Biochemist: The target is a 2'-5' RNA ligase family protein from Sphingomonas: MPTEPFHRLFFAVRPAAGVRRAIAGWRDSLGQTKGLVADDQLHLTAWLFDDRQDFPADAAARAQGAIADVPLASFRLVLDRLVGGAGSVVLVPSAVPPGLLALQGALDRALRAGGLQPRCTWDFRPHVTLLHGRHAVERDIPPIDWPVEELLLLDSIVGERRHETVARWPLG

The starting minibinder is: MKKKITYEQFKKLYKENRDEVIKFLQEKMGKKFFAYMDPQDIDELFEEMDEEEYDEYFEDLGEDVDLNELLDIFL

Co-folded model of the target and the binder:
């Protein structure tokens, strides 16, 4: 797929070290060594832009301006299910917290009002991807309590497997 | 009988038409099947897939997905 590096801009929330370690523990328990999401790339995507060959500086600036006055409240997210499917294994919340829905809805409304559109093949469905691979697993897990206190705008440099932070907003 | 789209044909079509191929797969395989796979997850799955894995993956999906439709749509 990636014959040349390209840029994938997205909004996300990212777990702090303790939560990240708990999430990584579940990833590692699955016994797969290929296709793992690296510790520093574990995240929950809130809004996804189209891929671009060059860093989309204009879209990034427009996005920051569009959400400048959006109230951003912190919330608690509980990851309590392990779900495998067609090509990934994920952790998900069995109940999506109202604060996450409010954040994502406000973000989406503001970005669209600013003339931006999410990638047409993406729909918001809260999850944290652990790895890529086909697994027939679906079960409850001991809950991972994740206080979400920061929204990030990230640039994934696809082909180089790294995320660059474009901007961050503390949630209040 | 219809020709089966090959691994090389699929990879070429995907590389050249990512979102349209993803949309085709999402529509044919159903929302539940891809419930927690964002487009970037689908990209990563197919990037790491070799020819043997491709054959097994699409053979297991059964009769509801006819990848030969991609040849009609894009070629």
């Amino acid at each position: 797929m990636p014959t040349e590096p390209f840029h994938r801009l997205f909004f996300a929330v990212r777990p702090a070290a303790g939560v990240r370690r708990a999430i990584a523990g579940w990833r590692d328990s699955l016994g797969q060594t290929k296709g793992l999401v690296a510790d520093d790339q574990l995240h929950l995507t809130a809004w996804l832009f189209d891929d671009r060959q060059d860093f989309p500086a204009d879209a990034a600036a427009r996005a920051q301006g569009a959400i400048a006055d959006v109230p951003l409240a912190s919330f608690r997210l509980v990851l309590d299910r392990l779900v495998g499917g067609a090509g990934s294994v994920v952790l998900v919340p069995s109940a999506v917290p109202p604060g996450l829905l409010a954040l994502q809805g406000a973000l989406d409304r503001a970005l669209r009002a600013g003339g931006l559109q999410p990638r047409c093949t993406w729909d918001f469905r809260p999850h944290v991807t652990l790895l890529h691979g086909r697994h027939a697993v679906e079960r409850d897990i001991p809950p991972i309590d994740w206080p979400v206190e920061e929204l990030l705008l990230l640039d994934s440099i696809v082909g180089e497997r790294r995320h660059e932070t474009v901007a961050r907003w503390p949630l209040g | 009988m219809k020709k089966k789209i090959t691994y090389e044909q699929f990879k070429k079509l995907y590389k050249e038409n990512r979102d349209e191929v993803i949309k085709f797969l999402q529509e044919k395989m159903g929302k539940k099947f891809f419930a927690y796979m964002d487009p970037q997850d689908i990209d990563e799955l197919f990037e790491e897939m070799d020819e043997e894995e491709y054959d097994e993956y699409f053979e297991d999906l059964g009769e509801d997905v006819d990848l030969n439709e991609l040849l009609d749509i894009f070629l």

Structural biologist: All structures and binding effects here are computed, not measured.

Biochemist: What does R18E do? Binder R18 rests against target F6, near the similarly charged R8.

Structural biologist: Predicted binding is unchanged, so the starting design remains the reference. E18 forms a salt bridge with target R119 but sits near acidic D51, possibly exchanging one repulsion for another.

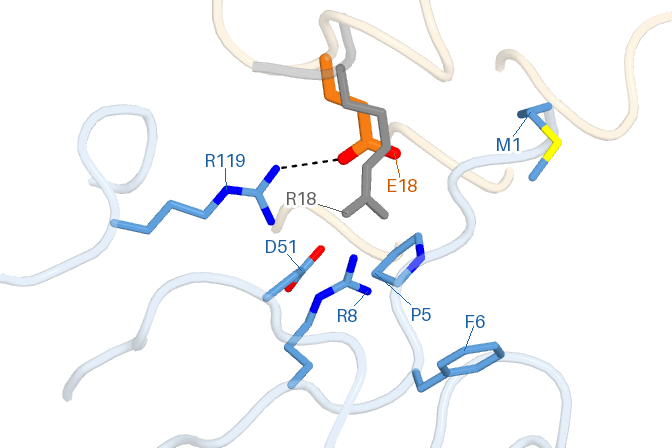
R18E near target F6, R8, D51 and R119, with the old side chain gray, the new one orange and target residues blue. Only one of the repeated predictions is pictured each time, with dashes for its possible hydrogen bonds; the text follows the consensus of the predictions, so the two can differ.

Biochemist: And F33L/P39A/Q40N? F33 touches target A86, P39 nestles among L48, R119, T121 and W122, and Q40 meets R8 and L48.

Structural biologist: The predicted effect is negative. L33 only grazes the target, A39 keeps just T121, and N40 just L48. Smaller side chains probably fill the interface less well, though no single mutation can be blamed.

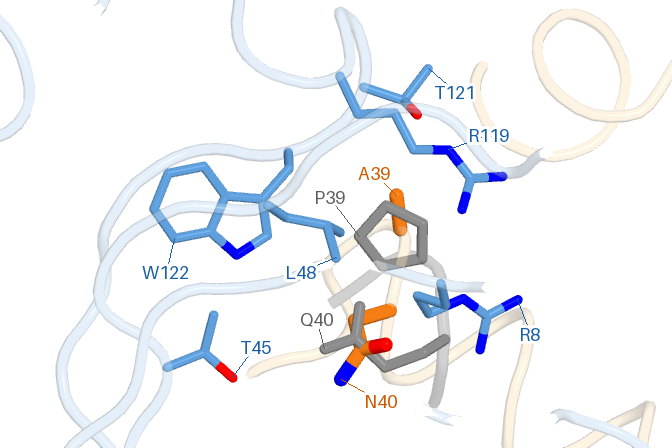
P39A/Q40N with target R8, L48, R119, T121 and W122.

Biochemist: What about D19Y/F34I/E47R? D19 pairs with target R119 and hydrogen-bonds to T121, while F34 and E47 brush A86 and M1, respectively.

Structural biologist: Predicted binding is reduced. Y19 reaches target M1 and the D51 backbone but gives up both polar links. I34's backbone bonds to R125, and R47 pairs with E4 while approaching positive R161. The lost links and added repulsion may outweigh the gains.

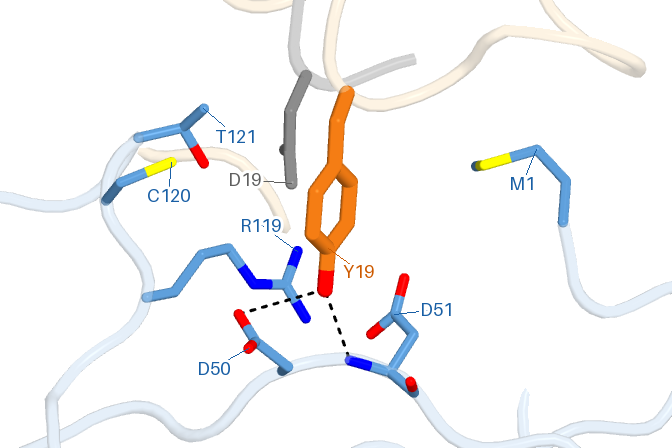
D19Y with target M1, D51, R119 and T121.

Biochemist: How does P39G fare alone, given that proline's contacts with target L48, R119, T121 and W122?

Structural biologist: It is predicted to be severely damaging, and the binder cannot be placed reliably. Glycine removes the nonpolar ring and frees the backbone at the start of helix 3, and either could matter.

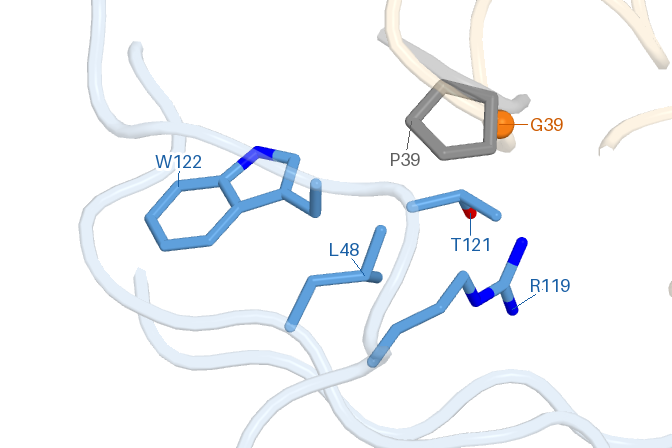
P39G with target L48, R119, T121 and W122.

Biochemist: And K15W, in helix 1? The lysine only skims target M1 and T3.

Structural biologist: Predicted binding is improved, and this variant becomes the reference. W15 lies against target M1, P2 and F6. Its broad ring likely covers a nonpolar patch that lysine left exposed.

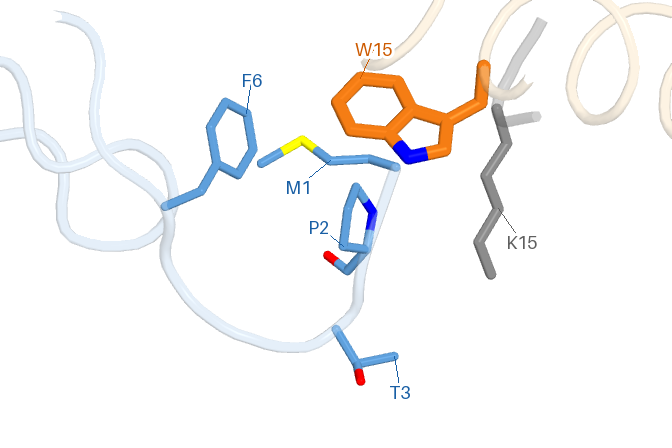
K15W with target M1, P2, T3 and F6.

Biochemist: What happens with D19S/E44I? D19 engages target R119, C120 and T121, and E44 leans on H132.

Structural biologist: This is expected to be a much weaker binder. I44 still meets H132, but S19 loses the salt bridge and hydrogen bond. That suggests the aspartate is useful, although the variant also removes E44's charge.

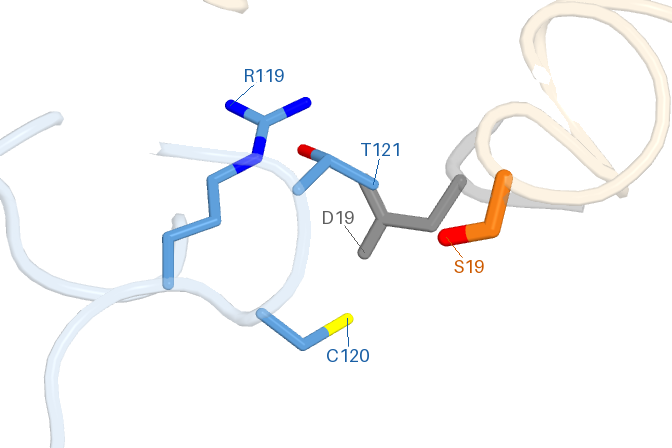
D19S with target R119, C120 and T121.

Biochemist: Next is F33Y/Y36H. F33 touches target A86, while Y36 spans V83, V90, V92, R125 and H127.

Structural biologist: The pair is predicted to be damaging. Y33 retains A86, and H36 keeps V90, V92 and a backbone bond to H127, but loses V83 and R125. A smaller, more polar ring may suit these valines poorly, though Y33 could contribute.

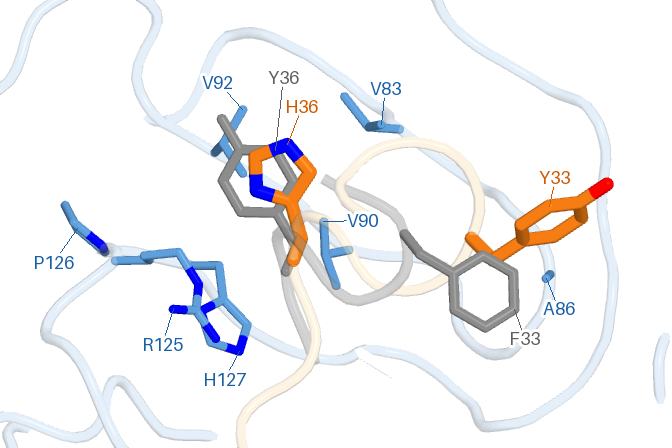
Y36H/F33Y with target V83, A86, V90, V92, R125 and H127.

Biochemist: What of W15V/R18Y/P39V? W15 covers target M1, P2 and F6, R18 now pairs with D51, and P39 sits among L48, R119, T121 and W122.

Structural biologist: Predicted binding is sharply reduced, and the binder settles differently. V15 retains only M1, Y18 touches P2 and bonds to R8, and V39 meets R8 and R119. Losing the tryptophan and proline rings is a plausible cause, but the effects are entangled.

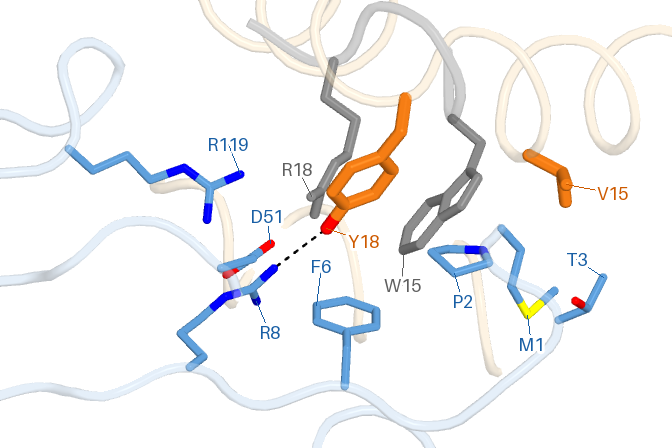
R18Y/W15V with target M1, P2, F6, R8 and D51.

Biochemist: And Y36L/E48Y? Y36 lies across the target's valines, and E48 forms a salt bridge with R161.

Structural biologist: The combination is predicted to be tolerated, and the reference stays. L36 merely grazes target A86, while Y48 rests against R161. New hydrogen bonds from binder Q40 to target T45 and binder D41 to target H127 might compensate, but the contacts do not fully explain the result.

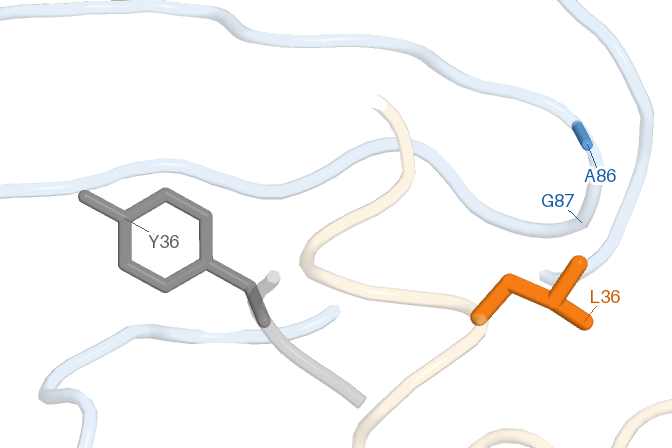
Y36L near target A86 and G87, with the old binder superimposed on the new pose.

Biochemist: What about D41E/E44D, in helix 3? D41 hydrogen-bonds to target T129 and H132, and E44 touches H132.

Structural biologist: The predicted effect is positive, making this the reference. E41 bonds to target H127 and T129, and D44 pairs with R8. Both keep their charge, so altered reach probably helps, though their contributions cannot be separated.

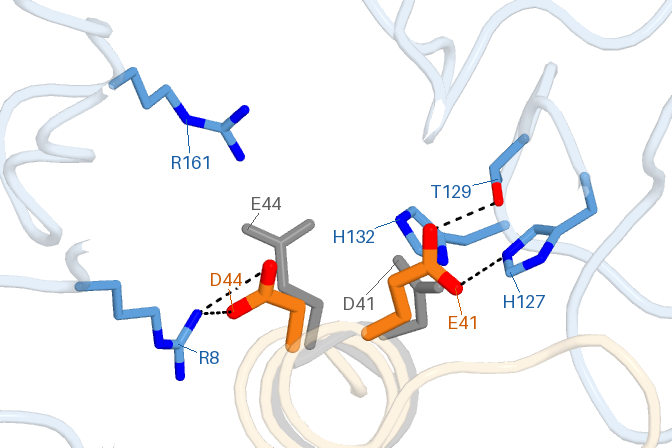
D41E/E44D with target R8, H127, T129 and H132.

Biochemist: How about Q26M/F34N/M37Y? Q26 has no consistent partner, F34 touches target A86, and M37 lies along A86, G87 and S88.

Structural biologist: This is expected to be a stronger binder, and all three mutations enter the reference. N34 hydrogen-bonds to target S88's side chain and backbone. Y37 covers G87 and S88, its backbone bonding to R125, while M26 has no lasting contact. Binder K32 also gains a backbone bond with target A86, so a closer fit to that loop may be responsible.

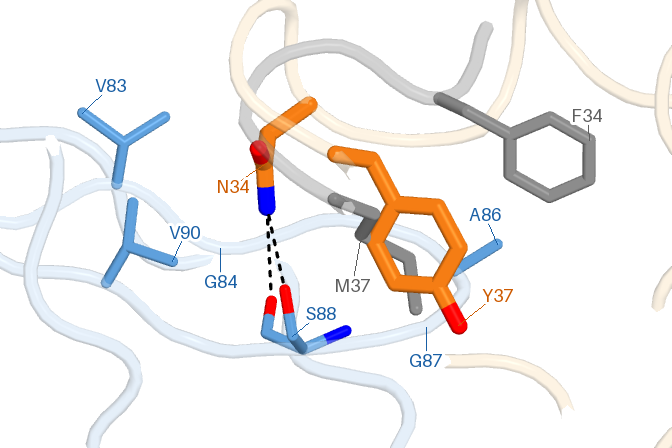
M37Y/F34N with target A86, G87 and S88.

Biochemist: Then N34Y, replacing the asparagine bonded to target S88?

Structural biologist: The predicted effect is strongly negative. Y34 touches target A86 and G87, but the binder moves, losing the S88 bonds and K32's link to A86. This spot seems to prefer a compact polar side chain to an aromatic ring.

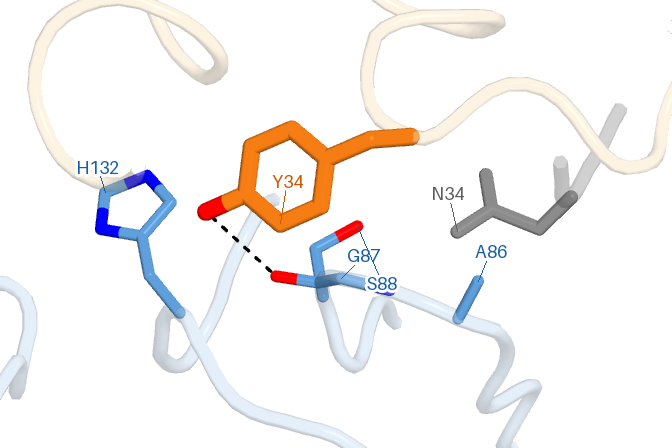
N34Y near target A86, G87 and S88, with the old binder superimposed on the new pose.

Biochemist: And A35T/E41T/D50E? E41 bonds to target H127 and T129, while binder A35 and D50 skim target R125 and K34, respectively.

Structural biologist: Predicted binding is greatly reduced. T35's backbone bonds to R125 and E50 pairs with K34, but T41 hardly reaches its neighbors. Losing the carboxylate's hydrogen bonds is a likely cost, though it is not isolated here.

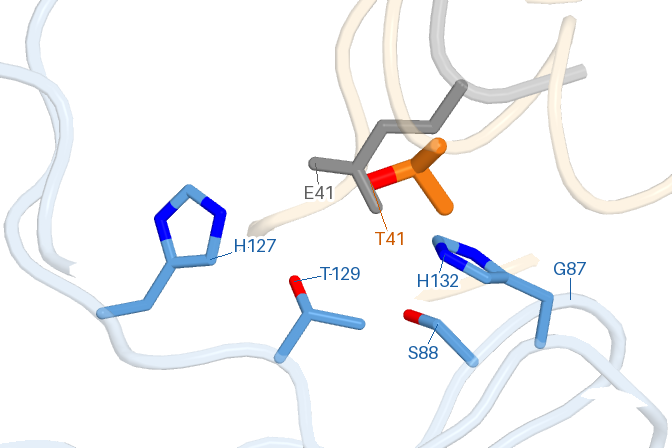
E41T with target S88, H127, T129 and H132.

Biochemist: What about I5L/E41D? I5 makes no regular target contact, and E41 engages H127, T129 and H132.

Structural biologist: Predicted binding is essentially unchanged, so the reference stands. L5 likewise has no stable partner, and D41 bonds to target T129 and H132. Either acid appears to serve, so the earlier gain cannot simply be credited to glutamate's length.

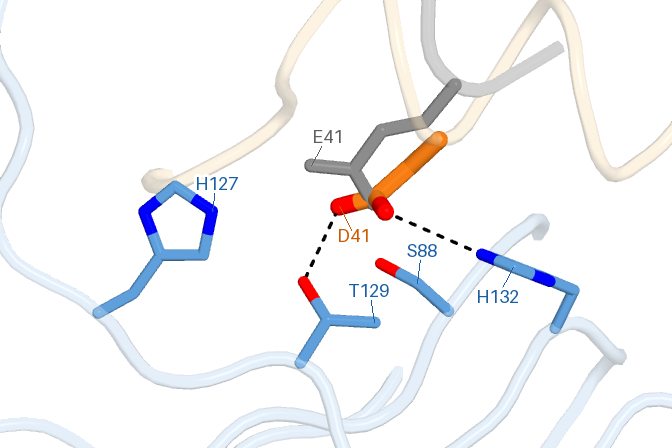
E41D with target S88, H127, T129 and H132.

Biochemist: And R18D? R18 touches target F6 and pairs with D51, near R8 and R119.

Structural biologist: It is predicted to be highly damaging. D18 pairs with target R119 but faces acidic D51 and leaves F6, and binder N34 loses its bonds to target S88. Since R18E was tolerated, charge alone is an unlikely explanation; the shorter side chain or the changed background may matter.

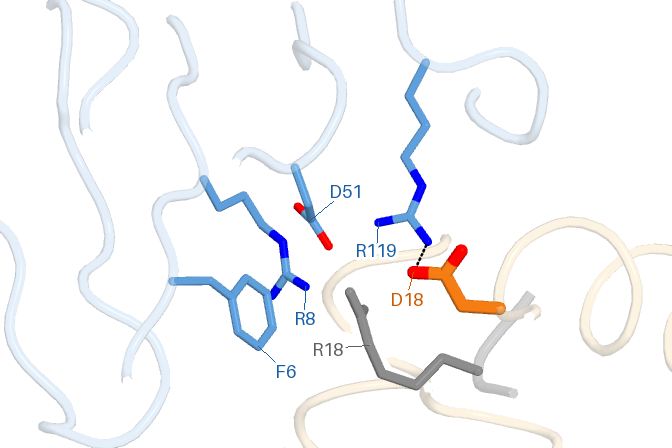
R18D with target F6, R8, D51 and R119.

Biochemist: Which design comes out best overall?

Structural biologist: The one carrying K15W/Q26M/F34N/M37Y/D41E/E44D. It is expected to be a much stronger binder than the start, and its interface is confidently modelled: MKKKITYEQFKKLYWENRDEVIKFLMEKMGKKFNAYYDPQEIDDLFEEMDEEEYDEYFEDLGEDVDLNELLDIFL

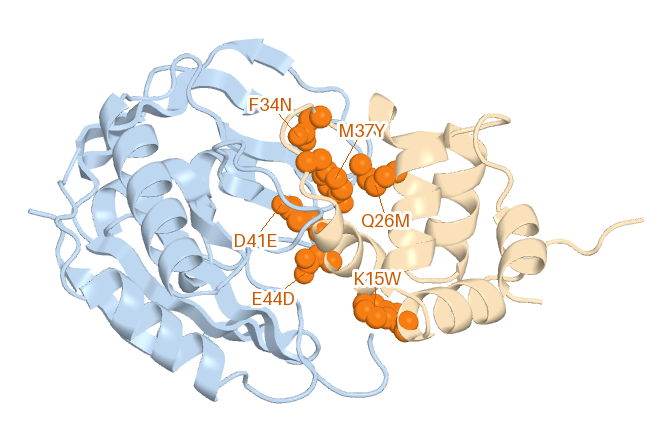
The final complex, with the target pale blue, the binder pale orange and side chains differing from the start as orange spheres.

Biochemist: What does this target want from a binder?

Structural biologist: The predictions favor a large aromatic at binder position 15, over target M1, P2 and F6, and a compact hydrogen-bonding residue at 34, against S88. They favor an acid at 41 for target T129 and its neighboring histidines, and aspartate at 19 for R119. Binder Y37 along target G87 and S88, and D44 near R8 and H132, belong to successful combinations but are not tested alone. Y36 fits the target's valines, yet can be replaced in at least one combination.

Binder P39 is worth keeping: although it is not among the final model's contacts, every variant replacing it has reduced predicted binding. Above all, the predictions argue against glycine at 39, tyrosine at 34 and aspartate at 18.